Side-chain changes in a nanobody designed against a PepSY domain-containing protein

A tryptophan, grouped with isoleucine and valine side chains on the strands of the target, marked a hydrophobic patch in the site chosen on a PepSY domain-containing protein from Actinomycetaceae. The site also took in a helix rich in charged and amide side chains. All structures were modeled rather than measured, so every effect on binding should be read as a prediction.

Target sequence: MSWPHISVEIDQSHTIKTIISGLTTYLEAPTLAEARQKASAYIGQYATKLGRTLTVKVSDPEGKWTIKVAPDGTVSGLPTVKRSFFARKRSRHAR

Starting nanobody: QVKLQESGGGLVQPGESLTLSCAVSVRISSLSSLGWYRQAPGKQREMVASITSSGSTIYLDSVKGRFTVSRDNTKNTVKLQMNSLKPEDTAIYYCNALLFEGWSSDNYWGQGTQVTVSS

The predicted pose of the binder on its target:
Amino acid sequence: MSWPHISVEIDQSHTIKTIISGLTTYLEAPTLAEARQKASAYIGQYATKLGRTLTVKVSDPEGKWTIKVAPDGTVSGLPTVKRSFFARKRSRHAR
Amino acid sequence: QVKLQESGGGLVQPGESLTLSCAVSVRISSLSSLGWYRQAPGKQREMVASITSSGSTIYLDSVKGRFTVSRDNTKNTVKLQMNSLKPEDTAIYYCNALLFEGWSSDNYWGQGTQVTVSS
Repeated sequence: MSWPHISVEIDQSHTIKTIISGLTTYLEAPTLAEARQKASAYIGQYATKLGRTLTVKVSDPEGKWTIKVAPDGTVSGLPTVKRSFFARKRSRHAR
Repeated sequence: QVKLQESGGGLVQPGESLTLSCAVSVRISSLSSLGWYRQAPGKQREMVASITSSGSTIYLDSVKGRFTVSRDNTKNTVKLQMNSLKPEDTAIYYCNALLFEGWSSDNYWGQGTQVTVSS
């Protein structure tokens, strides 16, 4: 169990619903890619306040992930359900 | 691979303004977000401002209304306009870039530029 409990839901309109310890904040972005970036930056600020990397449960139109957001904004994650090849499939076979 | 070079730091009095600039070695339109972090002595590095390719921004609460991040695709730079500076803003300011692929990112940093606001 990761504490604090943090979740992010991005809908088809790219509205970002963040829940941090029960507190809901909504953000907007014009694309899914920018929604991910904006959510990550927002959570990164909270990671800085706590002085550690945070674990976040994420749902977006392409799937579900558990991600880690570091205080410097660095994000890493693995899909919880394989619904899309987008997150890990770009040009990696060549390396 | 991505090189970032800050400029514009210096020593100023409280209430004065500074503009920080960051030159980027790749087209800034190819990066997911650009921004500024700062680190004061004895404190953690913290995000000050972030801007996406579409111009969407996030600011540290304590700088909202005083600082403005902007990007200039023609000059291939990102800037931080810092108004109404306070001694608490004294820090090394770092230009930062993120490149996202899905929910994974690579992080790039400049060398930092000192901003000192004397009380």

Residues were numbered sequentially along each chain, without an antibody scheme. In the starting model, CDR3 of the binder placed Trp103 against the patch around target Trp65, while CDR2 met the target helix at Glu34, Lys38 and Gln45. Binder framework residues reached target Gln45 and Asp72. Each candidate was made from, and compared with, the best design so far, called the template.

The first candidate changed serine 56 to proline and glycine 102 to asparagine, and was far less likely to bind, by the model. In CDR2, Ser56 had hydrogen-bonded to target Lys38, while Gly102 in CDR3 had only grazed target Arg36. No reliable pose emerged. Proline lacks the hydroxyl and both changes restrict the backbone, so either could have been responsible.

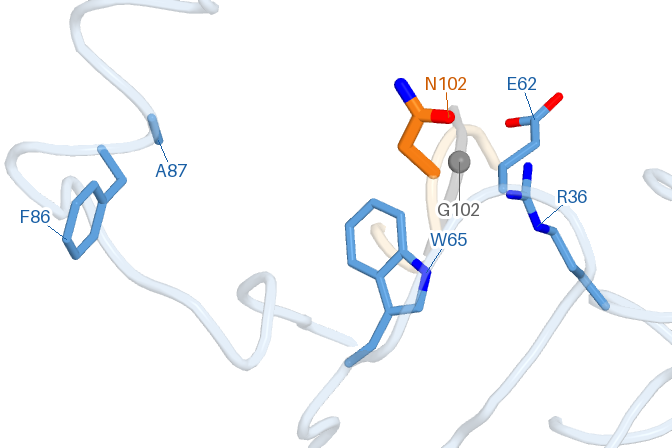
Glycine 102 to asparagine near target Arg36, Glu62 and Trp65, with the old residue gray, the new one orange and target residues blue. In every panel, a dashed line is a polar contact in that particular model; a bond that most other predictions lack is treated as absent in the text.

Changing aspartate 106 to glutamate left predicted binding about the same, and the template was kept. Neither acid made a lasting target contact from this CDR3 position.

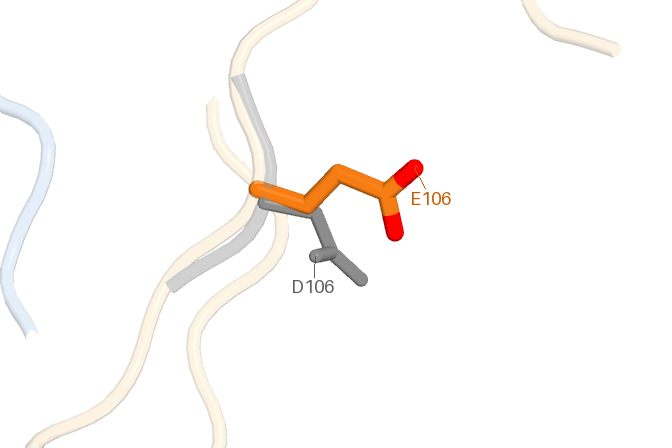
Aspartate 106 to glutamate, with no target residue near enough to draw.

A candidate combining isoleucine 58 to alanine with glutamate 101 to arginine ranked far lower. Ile58 in CDR2 had rested against target Lys38, whereas alanine made no stable contact, and binder Asn107 lost its hydrogen bond to the backbone of target Asp72. Position 101 in CDR3 engaged the target in neither form, which made the truncation the likelier cause.

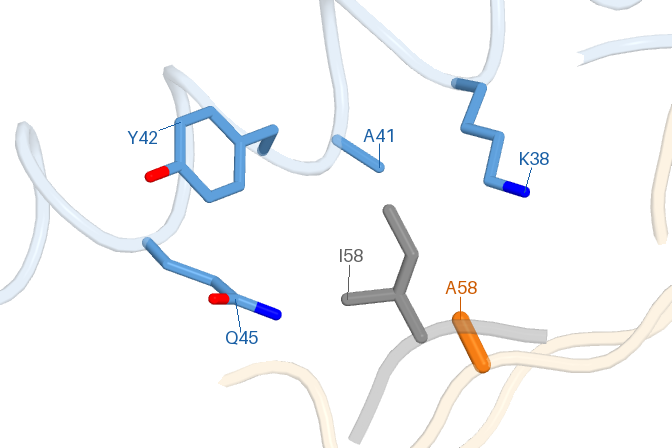
Isoleucine 58 to alanine beside target Lys38, Ala41, Tyr42 and Gln45.

Changing tyrosine 59 to tryptophan together with leucine 98 to isoleucine was predicted to boost binding, and both entered the template. Position 59 in CDR2 kept its backbone hydrogen bond to target Gln45, while position 98 in CDR3 gave up a marginal contact with target Gly73. These contacts did not explain the gain, and neither change could be credited alone.

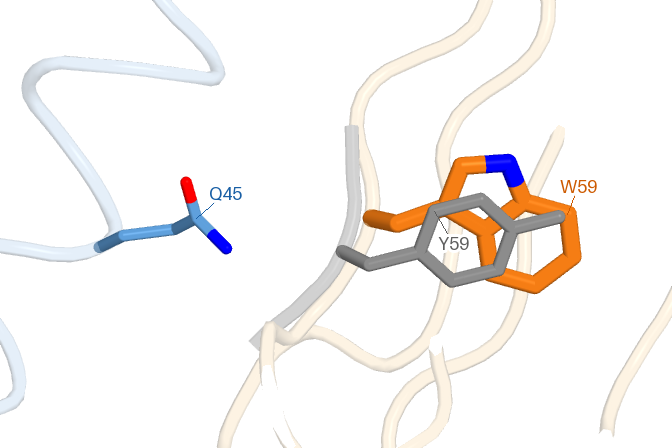
Tyrosine 59 to tryptophan beside target Gln45.

With serine 105 changed to arginine, the nanobody was predicted to bind far more weakly. Ser105 in CDR3 had hydrogen-bonded to the backbone of target Val75 through both its own backbone and its hydroxyl. The candidate could not be placed with confidence, perhaps because so close an approach to the strand left little room for arginine.

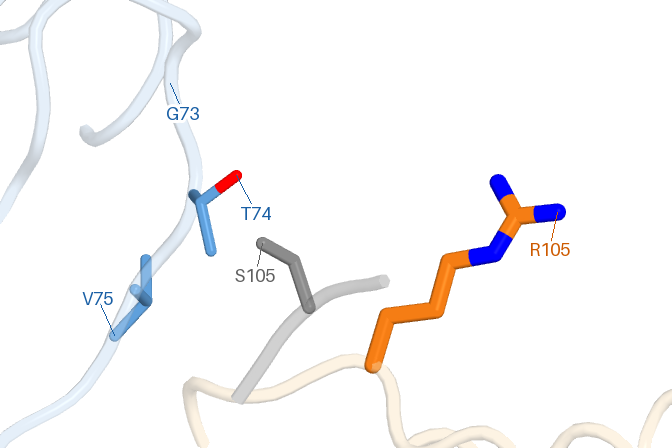
Serine 105 to arginine beside target Gly73, Thr74 and Val75.

The change of threonine 52 to aspartate ranked higher and was carried forward. Threonine in this CDR2 position had hydrogen-bonded to target Glu34. Aspartate instead lay against target Pro30 and Lys38 and formed a salt bridge with the lysine, although it sat near the like charge of Glu34. As the pose shifted, binder Ser33 gained a hydrogen bond to target Gln37, and binder Ser53 gained a backbone bond to Glu34 while its neighbor Ser54 let go of that residue. The salt bridge and new bonds plausibly outweighed the losses and the repulsion.

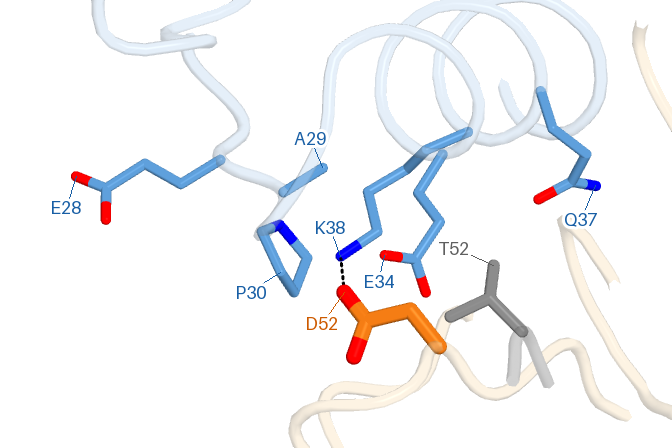
Threonine 52 to aspartate among target Pro30, Glu34, Gln37 and Lys38.

Returning aspartate 52 to threonine while changing phenylalanine 100 to tyrosine was predicted to diminish binding. Threonine recovered its bond to target Glu34, but the salt bridge and the contacts of binder Ser33 disappeared. In CDR3, Tyr100 stayed against target Gln37, Ser40 and Val75, left Arg36, and hydrogen-bonded to the backbone of Gly73. The reversal at position 52 could have accounted for the decline by itself.

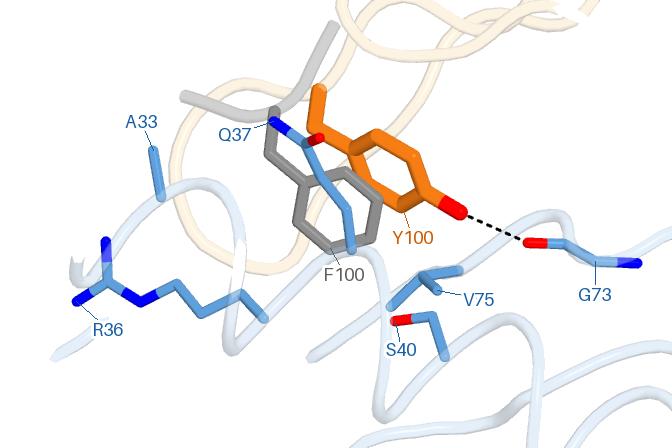
Phenylalanine 100 to tyrosine among target Arg36, Gln37, Ser40, Gly73 and Val75.

Made alone, the change of isoleucine 58 to alanine ranked far lower. Isoleucine had by now been lying against target Lys38 and Tyr42, and alanine held neither. The binder framework also lost contacts, at Tyr37 with target Asp72 and at Met47 with target Gln45. A bulky nonpolar group against the lysine stem and tyrosine ring apparently helped to seat the wider interface.

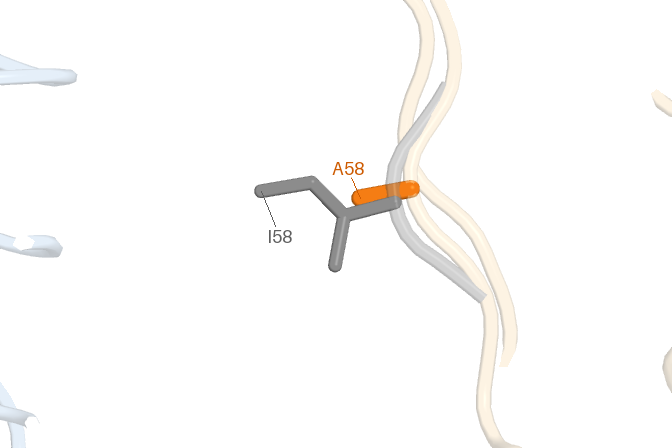
Isoleucine 58 to alanine, with the old binder laid onto the new pose and no target residue near enough to draw.

Pairing isoleucine 58 to valine with phenylalanine 100 to tyrosine made the candidate far less likely to bind, by the model. The pose moved, and Val58 met target Gln45 in place of Lys38 and Tyr42. Tyr100 gained hydrogen bonds to target Gln37 and Gly73, but binder Ser32 and Ser33 lost their hold on Gln37. Even a modest shortening at position 58 may have been costly, although its effect was not isolated.

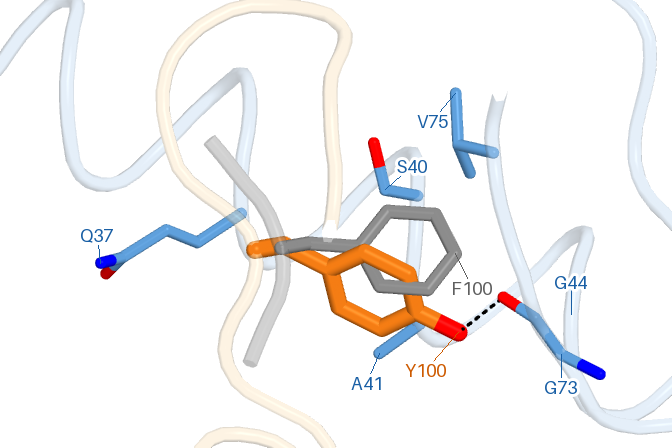
Phenylalanine 100 to tyrosine near target Gln37, Ser40, Ala41 and Gly73, with the old binder laid onto the new pose.

Changing serine 33 to valine in CDR1 was predicted to diminish binding sharply. The serine hydroxyl had hydrogen-bonded to target Gln37, whereas valine touched Glu34 and Gln37 and bonded only through its backbone. Binder Ser32 and Ile98 lost contact with Gln37, and binder Asp52 no longer nestled against target Lys38. This polar stretch of helix seemed to suit a small hydroxyl better than a branched hydrocarbon.

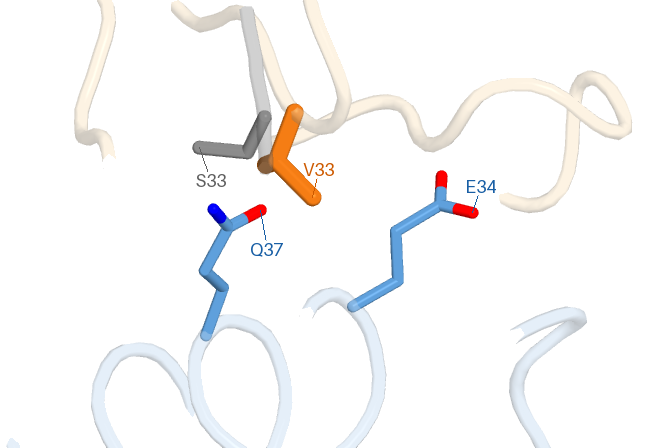
Serine 33 to valine beside target Glu34 and Gln37.

The next candidate changed isoleucine 58 to asparagine and tryptophan 59 to tyrosine, and ranked far lower. It gave no dependable pose. Tyrosine had earlier supported the same backbone bond to target Gln45 as tryptophan, so suspicion fell mainly on the polar asparagine, which replaced the nonpolar surface facing target Lys38 and Tyr42.

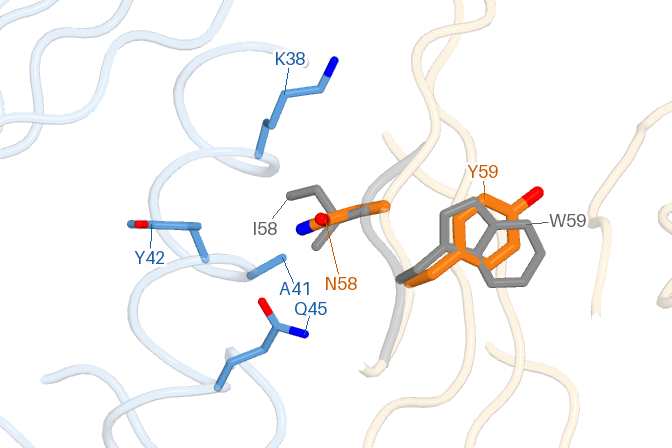
Isoleucine 58 to asparagine and tryptophan 59 to tyrosine, laid onto the earlier pose near target Lys38, Tyr42 and Gln45.

With aspartate 52 changed to asparagine and leucine 99 to aspartate, the nanobody was predicted to bind more weakly. In a shifted pose, neutral Asn52 leaned on target Glu34 without a salt bridge to Lys38, and binder Ser33 lost its bond to target Gln37. Position 99 in CDR3 had no persistent contact either way. The result was consistent with a role for the charge at position 52, without excluding a cost at position 99.

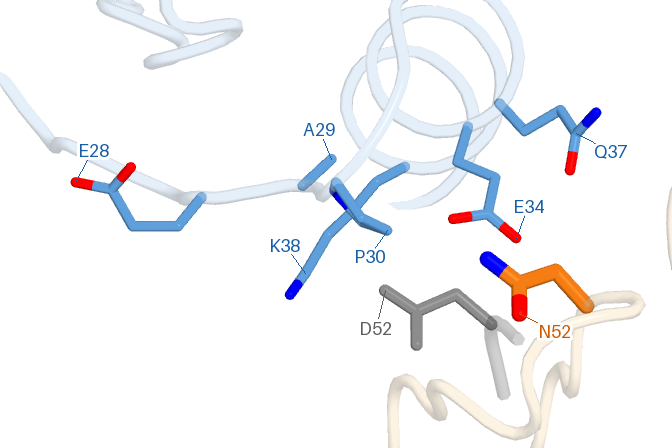
Aspartate 52 to asparagine among target Pro30, Glu34, Gln37 and Lys38.

Changing tryptophan 103 to glutamine left the candidate far less likely to bind, by the model. The indole had contacted target Ile10, Arg36, Val58, Trp65, Ile67 and Leu78 and donated a hydrogen bond to Asp60. With glutamine, no trustworthy pose was found. Its amide can donate a similar bond but presumably could not replace the broad ring on this largely hydrophobic patch.

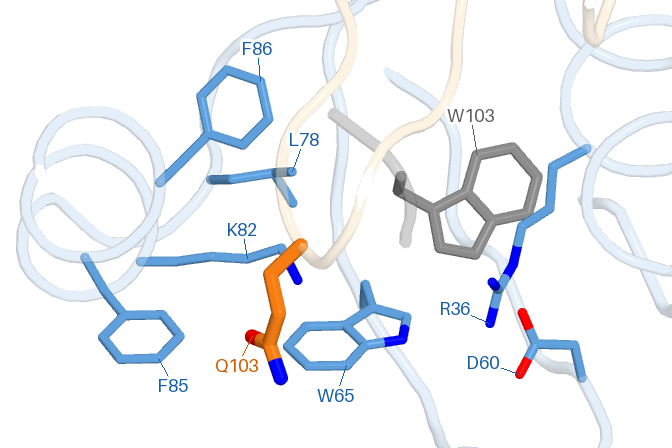
Tryptophan 103 to glutamine, laid onto the earlier pose near target Arg36, Asp60, Trp65 and Leu78.

A candidate changing isoleucine 98 to alanine was predicted to bind more tightly and became the template. Isoleucine had come to press against target Gln37, which alanine only brushed. The smaller side chain may have given that glutamine more room among its polar partners, although the contacts did not establish this.

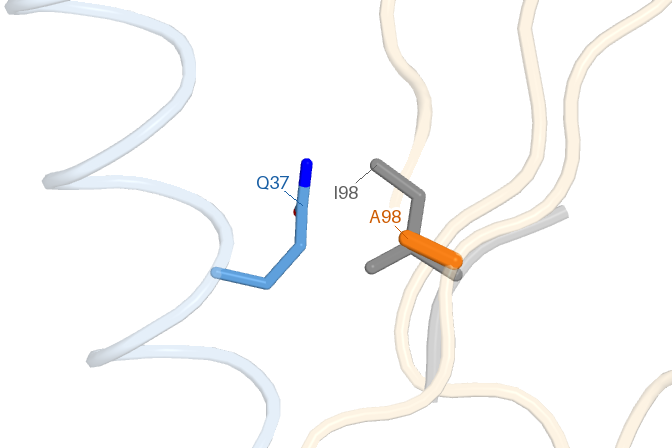
Isoleucine 98 to alanine beside target Gln37.

The change of serine 105 to tryptophan ranked far lower. The ring lay against target Gln37, Ser40 and Val75, but the hydrogen bond to the Val75 backbone was gone. Binder Ser32, Phe100 and Trp109 also lost contact with target Gln37, Ser40 and Asp72, respectively. As with arginine, bulk appeared to be a poor substitute for a well-placed hydroxyl.

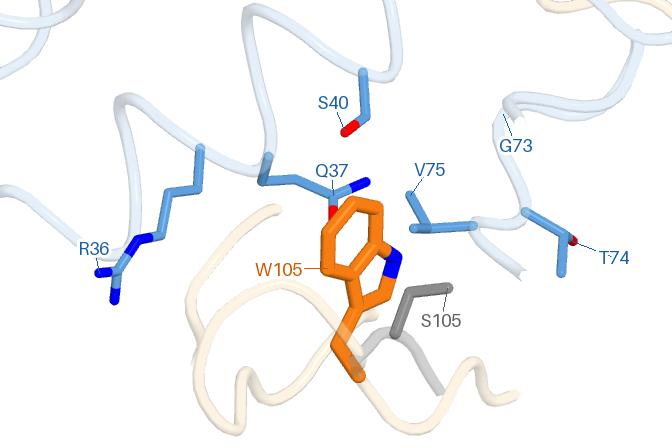
Serine 105 to tryptophan among target Gln37, Ser40 and Val75.

Shortening glutamate 101 to aspartate made no clear difference to predicted binding and was not retained. Neither side chain held a steady contact with the target.

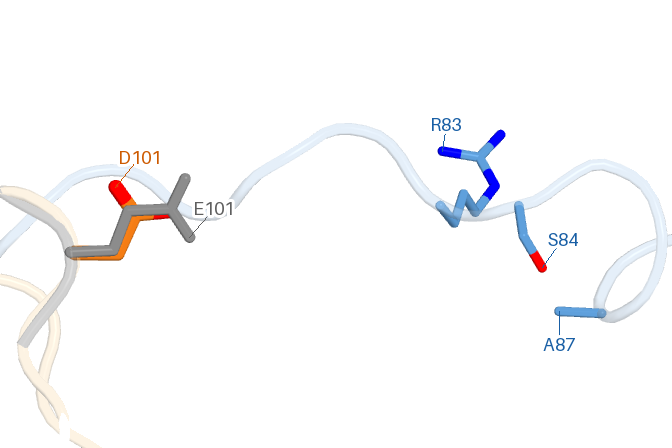
Glutamate 101 to aspartate near target Arg83, Ser84 and Ala87.

The pair of aspartate 52 to threonine and phenylalanine 100 to tyrosine, now made on the Ala98 template, ranked lower. Threonine again traded the salt bridge with target Lys38 for a bond to Glu34, and binder Ser33 and Ser50 lost their bonds to target Gln37. Tyr100 kept most of the ring contacts but this time formed no bond to target Gly73. Its own effect remained unresolved.

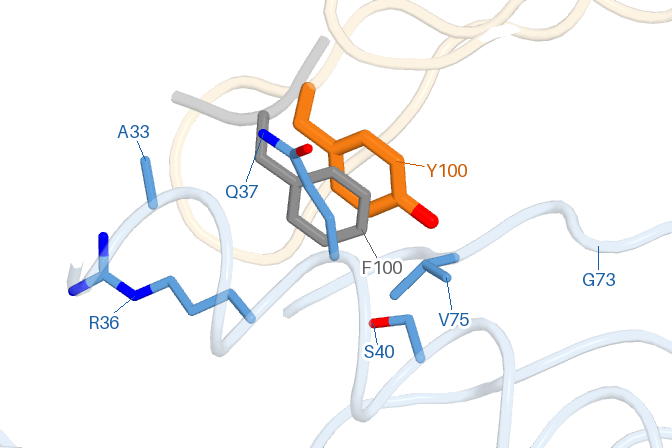
Phenylalanine 100 to tyrosine beside target Arg36, Gln37, Ser40 and Val75.

Combining serine 33 to valine with glutamate 101 to aspartate was predicted to diminish binding. Valine once more bonded to target Gln37 only through its backbone, binder Ser32 and Ser50 parted from Gln37, and binder Asp52 came close to the like charge of target Glu34. Asp101 had no stable contact and had made little difference alone, which pointed to the valine.

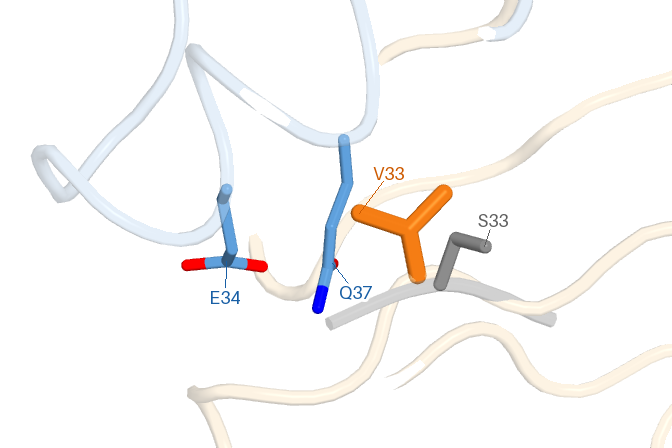
Serine 33 to valine near target Glu34 and Gln37.

With aspartate 52 lengthened to glutamate, the candidate was predicted to bind more weakly. Glutamate hydrogen-bonded to the backbone of target Lys38 instead of forming the salt bridge, and lay against the similarly charged Glu34. Binder Ser33 and Ser50 lost their bonds to target Gln37. A negative charge here thus seemed to help only at the shorter reach of aspartate.

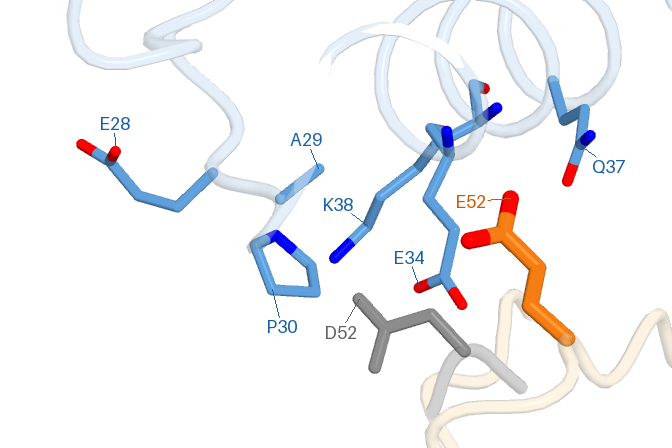
Aspartate 52 to glutamate among target Pro30, Glu34, Gln37 and Lys38.

The best design overall differed from the start by threonine 52 to aspartate, tyrosine 59 to tryptophan and leucine 98 to alanine. It ranked far higher than the starting nanobody, and its interface was predicted with confidence.

Final nanobody: QVKLQESGGGLVQPGESLTLSCAVSVRISSLSSLGWYRQAPGKQREMVASIDSSGSTIWLDSVKGRFTVSRDNTKNTVKLQMNSLKPEDTAIYYCNAALFEGWSSDNYWGQGTQVTVSS

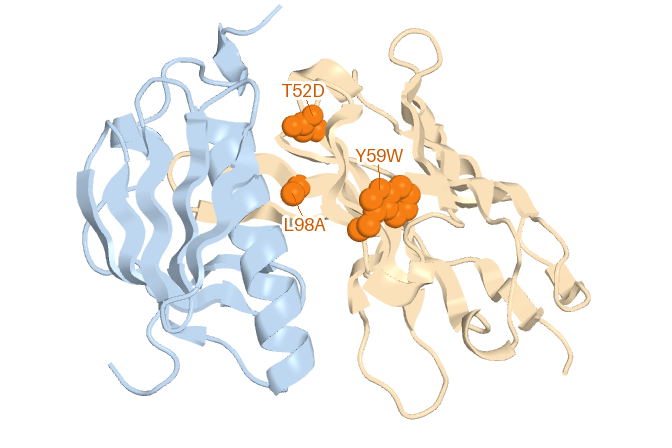
The final complex, with the target pale blue, the binder pale orange and the side chains that differ from the start as orange spheres.

The predictions favored a binder with tryptophan at position 103 on the target's hydrophobic patch and isoleucine at 58 against target Lys38 and Tyr42. They also favored small hydroxyl side chains at 33 and 105, bonded to target Gln37 and the Val75 backbone, a short acid at 52 paired with Lys38, and alanine over isoleucine at 98. Binder Phe100 and Trp59 were retained, although neither was tested alone, and swaps between acids at 101 and 106 mattered little. The changes to avoid, by the model, were smaller or more polar residues at 58 and 103, bulk at 105, valine at 33, and replacements at 52 that gave up the salt bridge.